Our target is a Myb/SANT-like DNA-binding domain-containing protein.

Target sequence: MVGKARSSNFTLSEKLDLLKLVKPYVKILEEHTNKHSVIVEKNRCWDIIAVSYNAMGGDRPPRTAQGLRTLYKRLKEYAKQELLQQKETQSDFKSNISEPTKKVMEMIPQISSFCLVRDRNHIQSSFSH

Starting nanobody, numbered sequentially along the chain: QVQLVETGGGLVQAGGSLRLSCAASGRTSDILLMAWFRQAPGTEREFVALIILLGITKYADSVKGRFVISRDNDKNMAYLQMNSLKSEDTAIYYCGAITASRGVHVSRSESYDYWGQGTQVTVSS

Co-folded model of the target and the binder:
Amino acid sequence: MVGKARSSNFTLSEKLDLLKLVKPYVKILEEHTNKHSVIVEKNRCWDIIAVSYNAMGGDRPPRTAQGLRTLYKRLKEYAKQELLQQKETQSDFKSNISEPTKKVMEMIPQISSFCLVRDRNHIQSSFSH
Amino acid sequence: QVQLVETGGGLVQAGGSLRLSCAASGRTSDILLMAWFRQAPGTEREFVALIILLGITKYADSVKGRFVISRDNDKNMAYLQMNSLKSEDTAIYYCGAITASRGVHVSRSESYDYWGQGTQVTVSS
Repeated sequence: MVGKARSSNFTLSEKLDLLKLVKPYVKILEEHTNKHSVIVEKNRCWDIIAVSYNAMGGDRPPRTAQGLRTLYKRLKEYAKQELLQQKETQSDFKSNISEPTKKVMEMIPQISSFCLVRDRNHIQSSFSH
Repeated sequence: QVQLVETGGGLVQAGGSLRLSCAASGRTSDILLMAWFRQAPGTEREFVALIILLGITKYADSVKGRFVISRDNDKNMAYLQMNSLKSEDTAIYYCGAITASRGVHVSRSESYDYWGQGTQVTVSS
């Protein structure tokens, strides 16, 4: 695409707006099953999130449902990384945690427990996910 | 297929009020958002207000504080309460719906998949 800036460079406000829109749907979006009905429901949730996101922005670029879904996945991965680094450095938990990670922790309280199962590669393989 | 029908237009004095209704039929479960646009003679169709399933709303600056959009999902209806009407509000008002998510601004008429035939609002001075 000619003249395109990389859309993966989301601002802090874009990240926080996305998380606000995801919050009402977190229960279904965090359902880890490959049932067809759940996949369809998740896709509809992302369509609604995308039009909502594109209604909120003034000058910022509009985003696709898939682009926002990818950002959400990335924000969860960053949250896991920040929580792990906090634990390794034994620094004050609150002082090292970004605002998007604080929101993710609020929305998905169990995300902290992923740090306990990160130990070595074979733990991830045994989950099959 | 989605069909949209607007009602409630008419002639009203400046400072008065009208309530527009938009009835959706057909595959209404596909609707992601509904909006009102308006078009005066010699102009392009302009955004007025939109409403999304979670109750998120957006208004054009020119109508903010005077117009209120609402939705009844059970009846597949969207409403536009228009208060403190001005002569500048005279236009054909169109109901629009988006049924497909795309990476586009939702305040632009080109982003809408379905339109009603419109209802005339005339504000006399």

Every structure and binding change here is a computer prediction, not a measurement.

We begin with three binder mutations: I31L, L32R and L54W. The backbone of I31 hydrogen-bonds to target R44, L32 rests on target D47 and V51, and L54 lies against target Y25. The variant ranks far worse, so the starting design remains our parent sequence. The model cannot place this variant reliably. Putting a charge against greasy V51 may be costly, but the mutations are not separated.

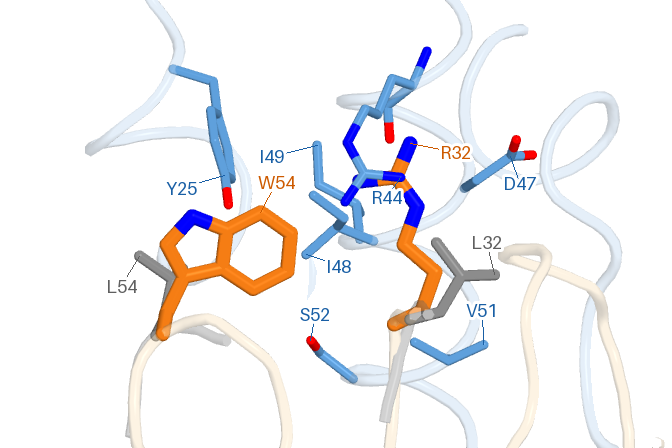
Binder L32R and L54W, overlaid on the earlier pose, with old side chains gray, new ones orange, and target residues including Y25, D47 and V51 blue. In every panel, a dashed line is a polar contact in that particular model; the text follows the consensus of the predictions, so the two can differ.

Next comes R102T in the binder's CDR3, where the arginine's backbone hydrogen-bonds to target N54. The modelled interaction gets weaker. Threonine makes no lasting contact, perhaps because its branched side chain favors a different loop shape.

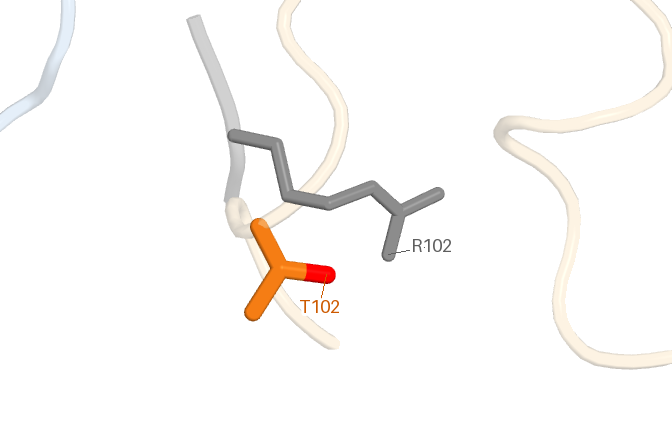
Binder mutation R102T in close-up.

One position back, S101L replaces a serine that sits against target D47. This is predicted to weaken binding. Leucine keeps that contact and reaches target V51, and further contacts appear elsewhere, so the contacts alone don't explain the decline.

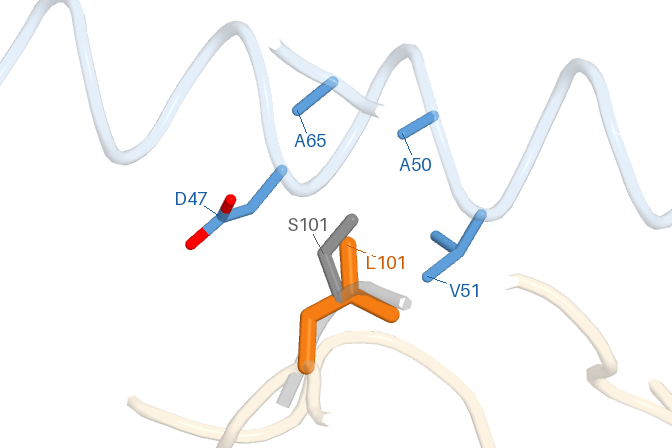
Binder S101L beside target D47, A50, V51 and A65.

Now take L32A, I56H and V106M. Binder L32 covers target D47 and V51, I56 grazes target L21 and S52, and V106 meets target N54 and A55. The combination ranks much worse. On the target, alanine now touches I48 and V51, histidine finds M56, and methionine keeps valine's partners. Binder I31 loses its bond to R44 and I52 leaves V51, suggesting an unfavorable shift in how the loops sit.

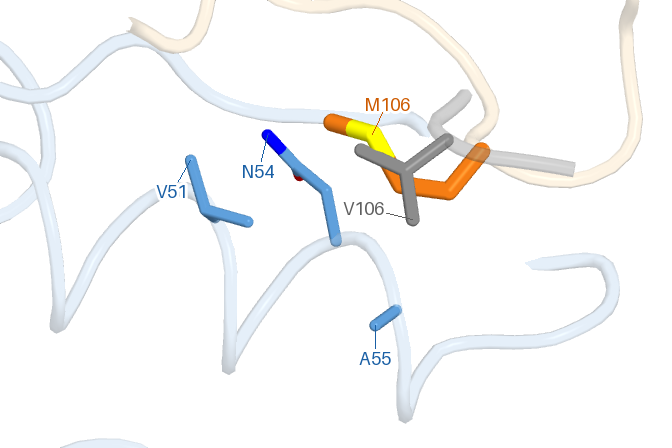
Binder V106M with target V51, N54 and A55.

This round combines S29T, K58R and S101E. The backbone of binder S29 hydrogen-bonds to target R44, K58 bonds to the backbone of target A55, and S101 touches target D47. The ranking hardly moves, and we keep the parent sequence. Those bonds survive. Glutamate bonds to the backbone of target A65 and packs more widely, but repulsion from nearby D47 may cancel the benefit.

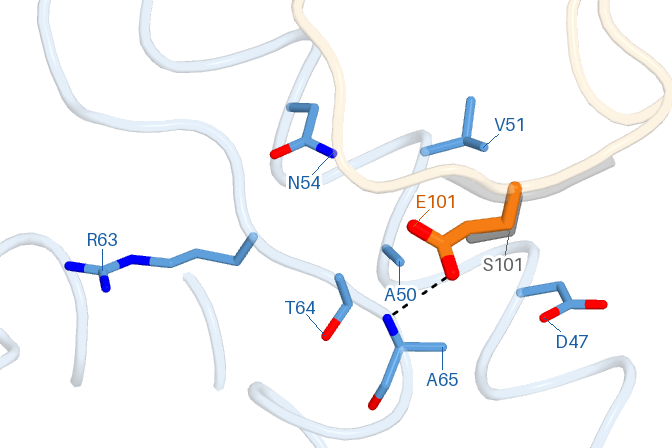
Binder S101E among target D47, A50, V51, T64 and A65.

What about L33A, L53V and A100N? Binder L33 leans on target V51, L53 only brushes target I48, and A100 has no stable partner. The modelled interaction gets stronger, and this becomes the parent sequence. Binder V53 and L54 now settle on I48, while A33 lets go of V51 and N100 just reaches it. A closer fit of CDR2 against the target helix is plausible, though no single mutation can take the credit.

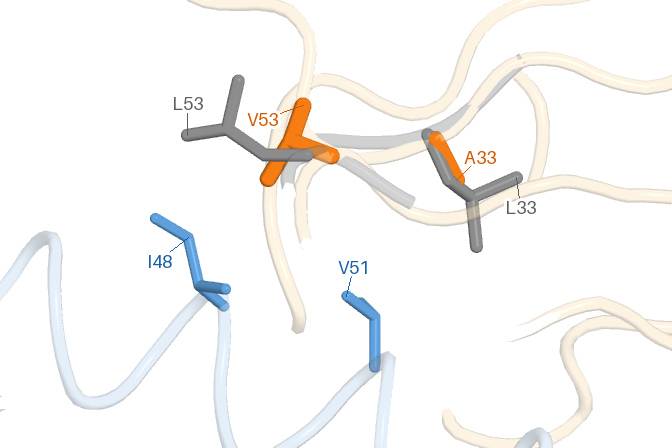
Binder L53V and L33A with target I48 and V51.

On that background we try S101D, where serine now both touches and hydrogen-bonds to target D47. The design ranks worse. Aspartate bonds to the backbone of target A65, but it replaces a hydrogen-bond donor with a negative charge beside acidic D47, probably a poor trade.

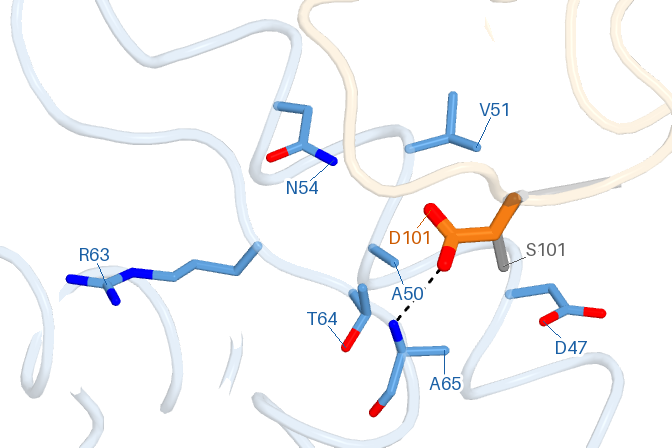
Binder S101D near target D47, A50 and A65.

Over in CDR1, D30A removes an acid that only skims target R44. Predicted binding is essentially unchanged, so D30 stays. Alanine skims R44 too, suggesting that this charge contributes little.

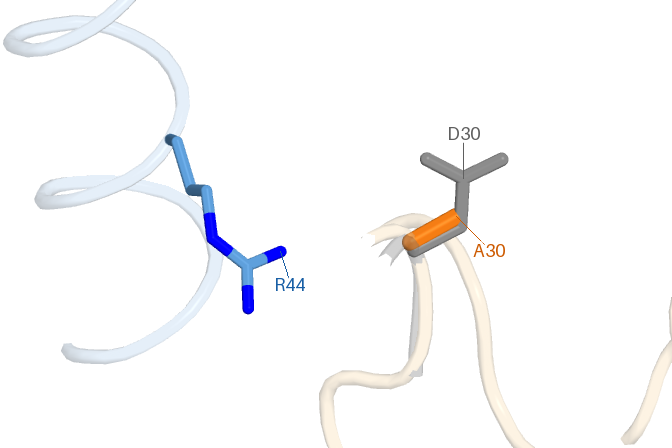
Binder D30A next to target R44.

Then come S29K, I31A and L50W. Binder S29 has its backbone bond to target R44, I31 now lightly touches that arginine, and L50 grazes target A55. The modelled interaction gets much weaker. Tryptophan presses on A55, but K29 loses R44 and binder I52 comes off target V51. The ring may crowd the interface, or R44 may repel the lysine.

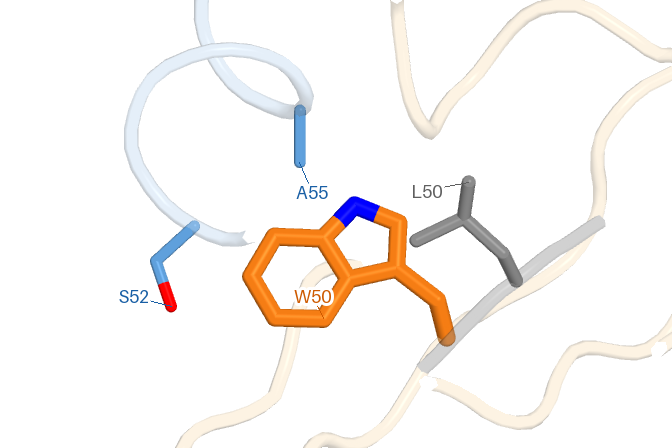
Binder L50W with target S52 and A55.

Consider L32Y, L50K and I56L. In the parent sequence, L32 nestles among target D47, I48 and V51, L50 just reaches target A55, and I56 rests on target S52 and M56. This set ranks far worse. No reliable bound arrangement emerges, so we have no contacts to tell us which mutation is responsible.

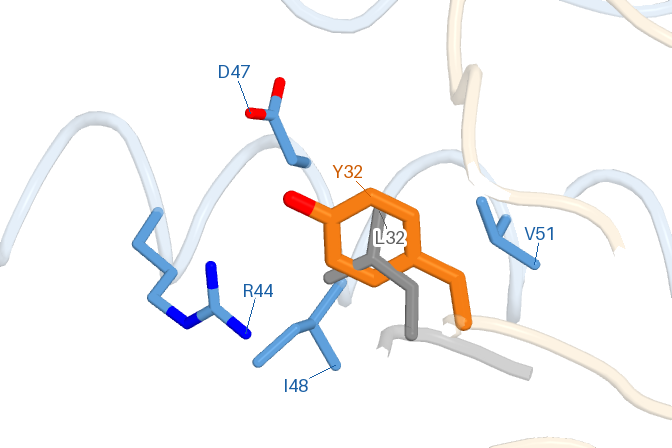
Binder L32Y with target R44, D47, I48 and V51.

Another round brings L32W, I52V and S101D. Binder L32 occupies that same patch, I52 spans target V51, S52 and A55, and S101 bonds to target D47. Together they are predicted to weaken binding. Tryptophan keeps the patch and adds target R44, but V52 falls short of A55 and D101 scarcely meets D47. Since S101D ranks worse alone, we needn't blame the tryptophan.

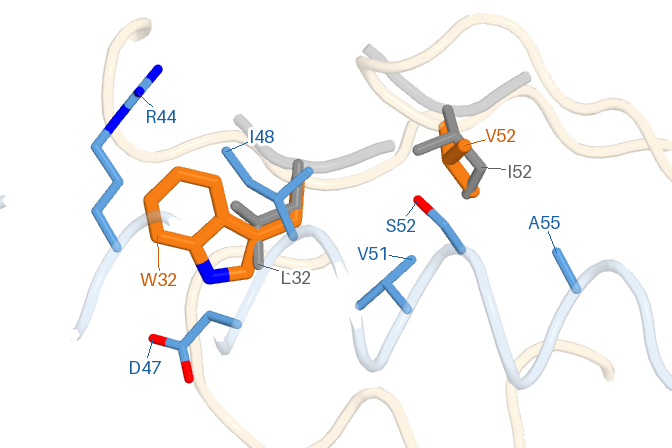
Binder L32W and I52V along target R44, D47, I48, V51, S52 and A55.

We turn to L54D, I56V and S101G. Binder L54 lies on target Y25 and I48, I56 on target S52 and M56, and S101 bonds to target D47. The result ranks level with the parent sequence, which we retain. Aspartate keeps I48 and hydrogen-bonds to S52, glycine makes a backbone bond with target A65, and valine disengages. Gains and losses may balance.

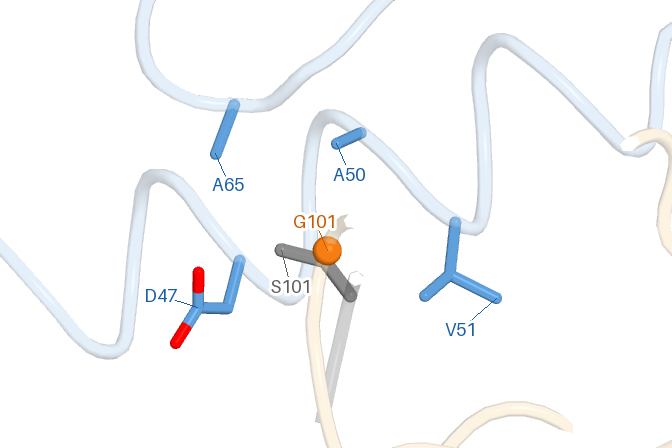
Binder S101G near target D47, A50, V51 and A65.

Next are S29D, L50I and L54Y. Binder S29 bonds to target R44, L50 brushes target A55, and L54 contacts target Y25 and I48. The modelled interaction holds steady, and nothing is carried forward. Isoleucine makes no lasting contact, while tyrosine lies on target P24 and Y25. The R44 bond persists, presumably because it uses the binder's backbone.

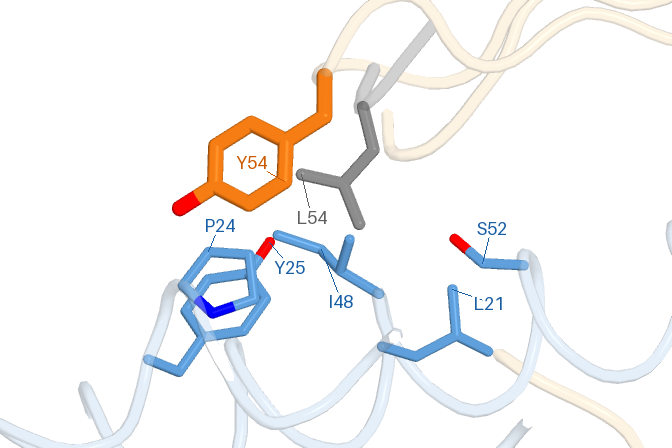
Binder L54Y among target L21, P24, Y25 and I48.

Now I31L comes alone, at a binder residue in light contact with target R44. It ranks about the same, so isoleucine stays. Leucine's backbone bonds to R44 without evident benefit. That tolerance hints that the first round's trouble lies with L32R or L54W, although the parent sequence has since changed.

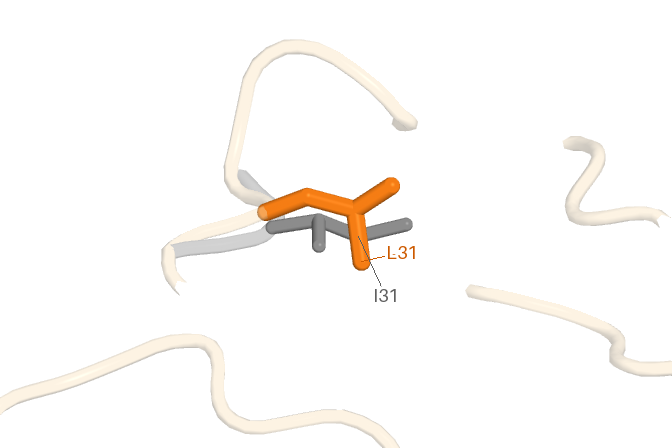
Binder mutation I31L in close-up.

Next door, L32K changes the leucine seated on target D47, I48 and V51. Predicted binding weakens sharply. Lysine holds only D47, and the hydrogen bonds from binder S29 to target R44 and from binder S101 to D47 disappear. You might expect a positive charge to suit D47, but hydrophobic cover of I48 and V51 appears to matter more.

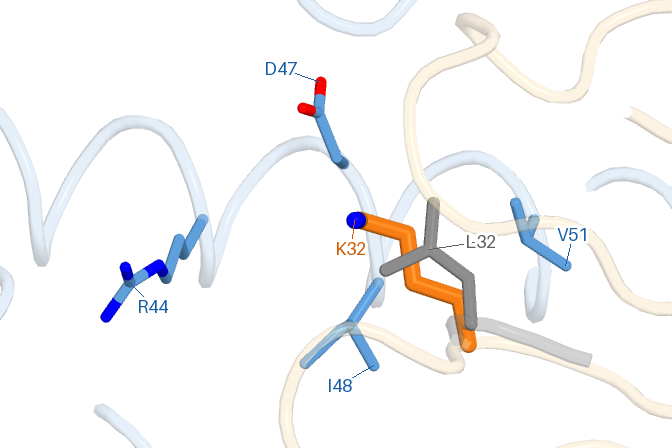
Binder L32K facing target R44, D47, I48 and V51.

Back in CDR2, L54N replaces the leucine touching target Y25 and I48. This is predicted to strengthen binding, and it joins the parent sequence. Asparagine keeps I48 and hydrogen-bonds to target S52. Binder K58, R102 and H105 gain hydrogen bonds too, while I52 and I56 lose some packing. A polar partner probably suits the S52 hydroxyl. Aspartate offers that bond as well, but its charge or its companion mutations may mask the benefit.

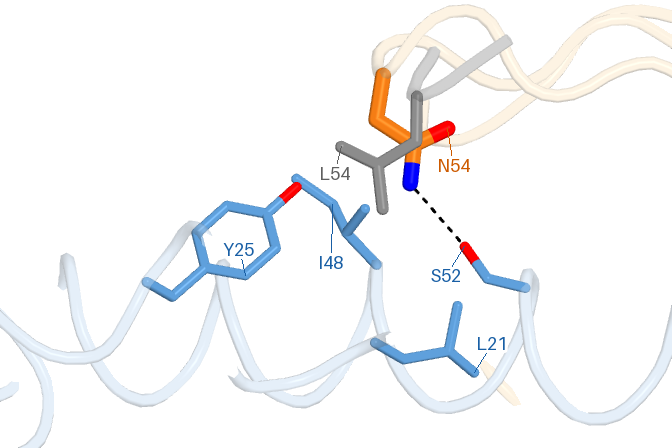
Binder L54N with target L21, Y25, I48 and S52.

From here we try D30S, V104R and H105R. Binder D30 skims target R44, V104 grazes target N54 and P62, and H105 rests on P62 while bonding to the backbone of target R60. The ranking barely changes, and the parent sequence stands. Binder S30 and R104 remain peripheral. R105 keeps histidine's contacts and adds a bond to the backbone of target G58, perhaps offset by binder R102 losing its bond to target N54.

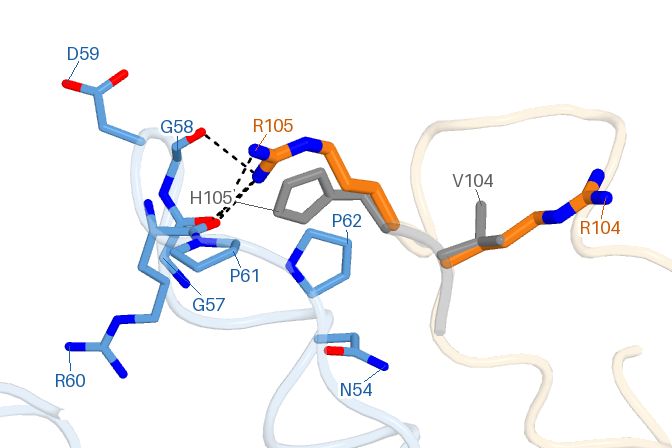
Binder H105R and V104R beside target N54, G58, R60 and P62.

Now consider I98A, G103E and H105Y. Binder I98 touches target V51, G103 hovers by target N54 and P62 through T64, and H105 holds target R60 and P62. The modelled interaction is about as strong as before, so these mutations are left behind. Alanine gives up V51, glutamate lies against target R63 and T64, and tyrosine adds target G57 to histidine's partners. Extra loop contact may simply compensate for lost helix contact.

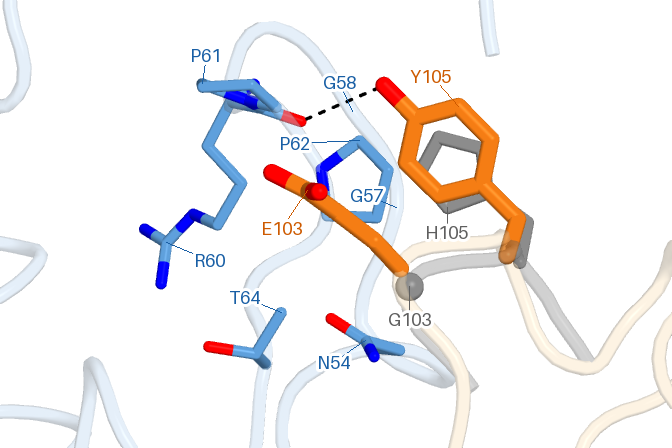
Binder H105Y and G103E near target G57, R60, P62 and T64.

Our best design therefore carries L33A, L53V, L54N and A100N. It ranks far better than the start, and its interface is predicted with confidence.

Its sequence is: QVQLVETGGGLVQAGGSLRLSCAASGRTSDILAMAWFRQAPGTEREFVALIIVNGITKYADSVKGRFVISRDNDKNMAYLQMNSLKSEDTAIYYCGAITNSRGVHVSRSESYDYWGQGTQVTVSS

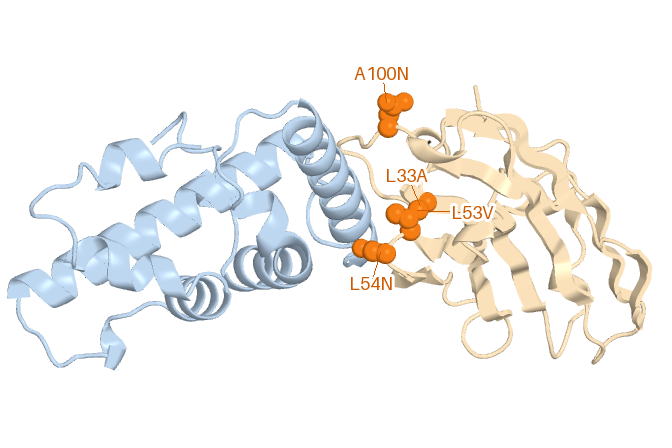
The whole final complex, with the target pale blue, the binder pale orange, and side chains that differ from the start as orange spheres.

So what does this target want? The predictions favor hydrophobic cover of its helical face around I48, V51 and A55, supplied by binder L32, I52, V53, I98 and V106. Leucine at 32 has the clearest support: every variant replacing it ranks worse, although only lysine is tested alone.

Around that patch, the predictions favor small, neutral hydrogen-bonding side chains, with binder N54 facing target S52 and binder S101 facing target D47. Backbone bonds complete the rim. The binder's backbone at 29 and 31 holds target R44, and at 102 and 106 it holds target N54, while binder K58 and H105 reach the target's backbone at A55 and R60. Binder positions 30, 104 and 105 seem to tolerate change without gaining from it.

On the binder, the predictions argue against lysine at 32, aspartate or leucine at 101, and threonine at 102. Tryptophan or lysine at 50 is also suspect, though each appears only alongside other mutations. Extra contacts alone do not reliably improve the ranking; what the model seems to favor is a snug hydrophobic center with well-matched polar partners at its edge.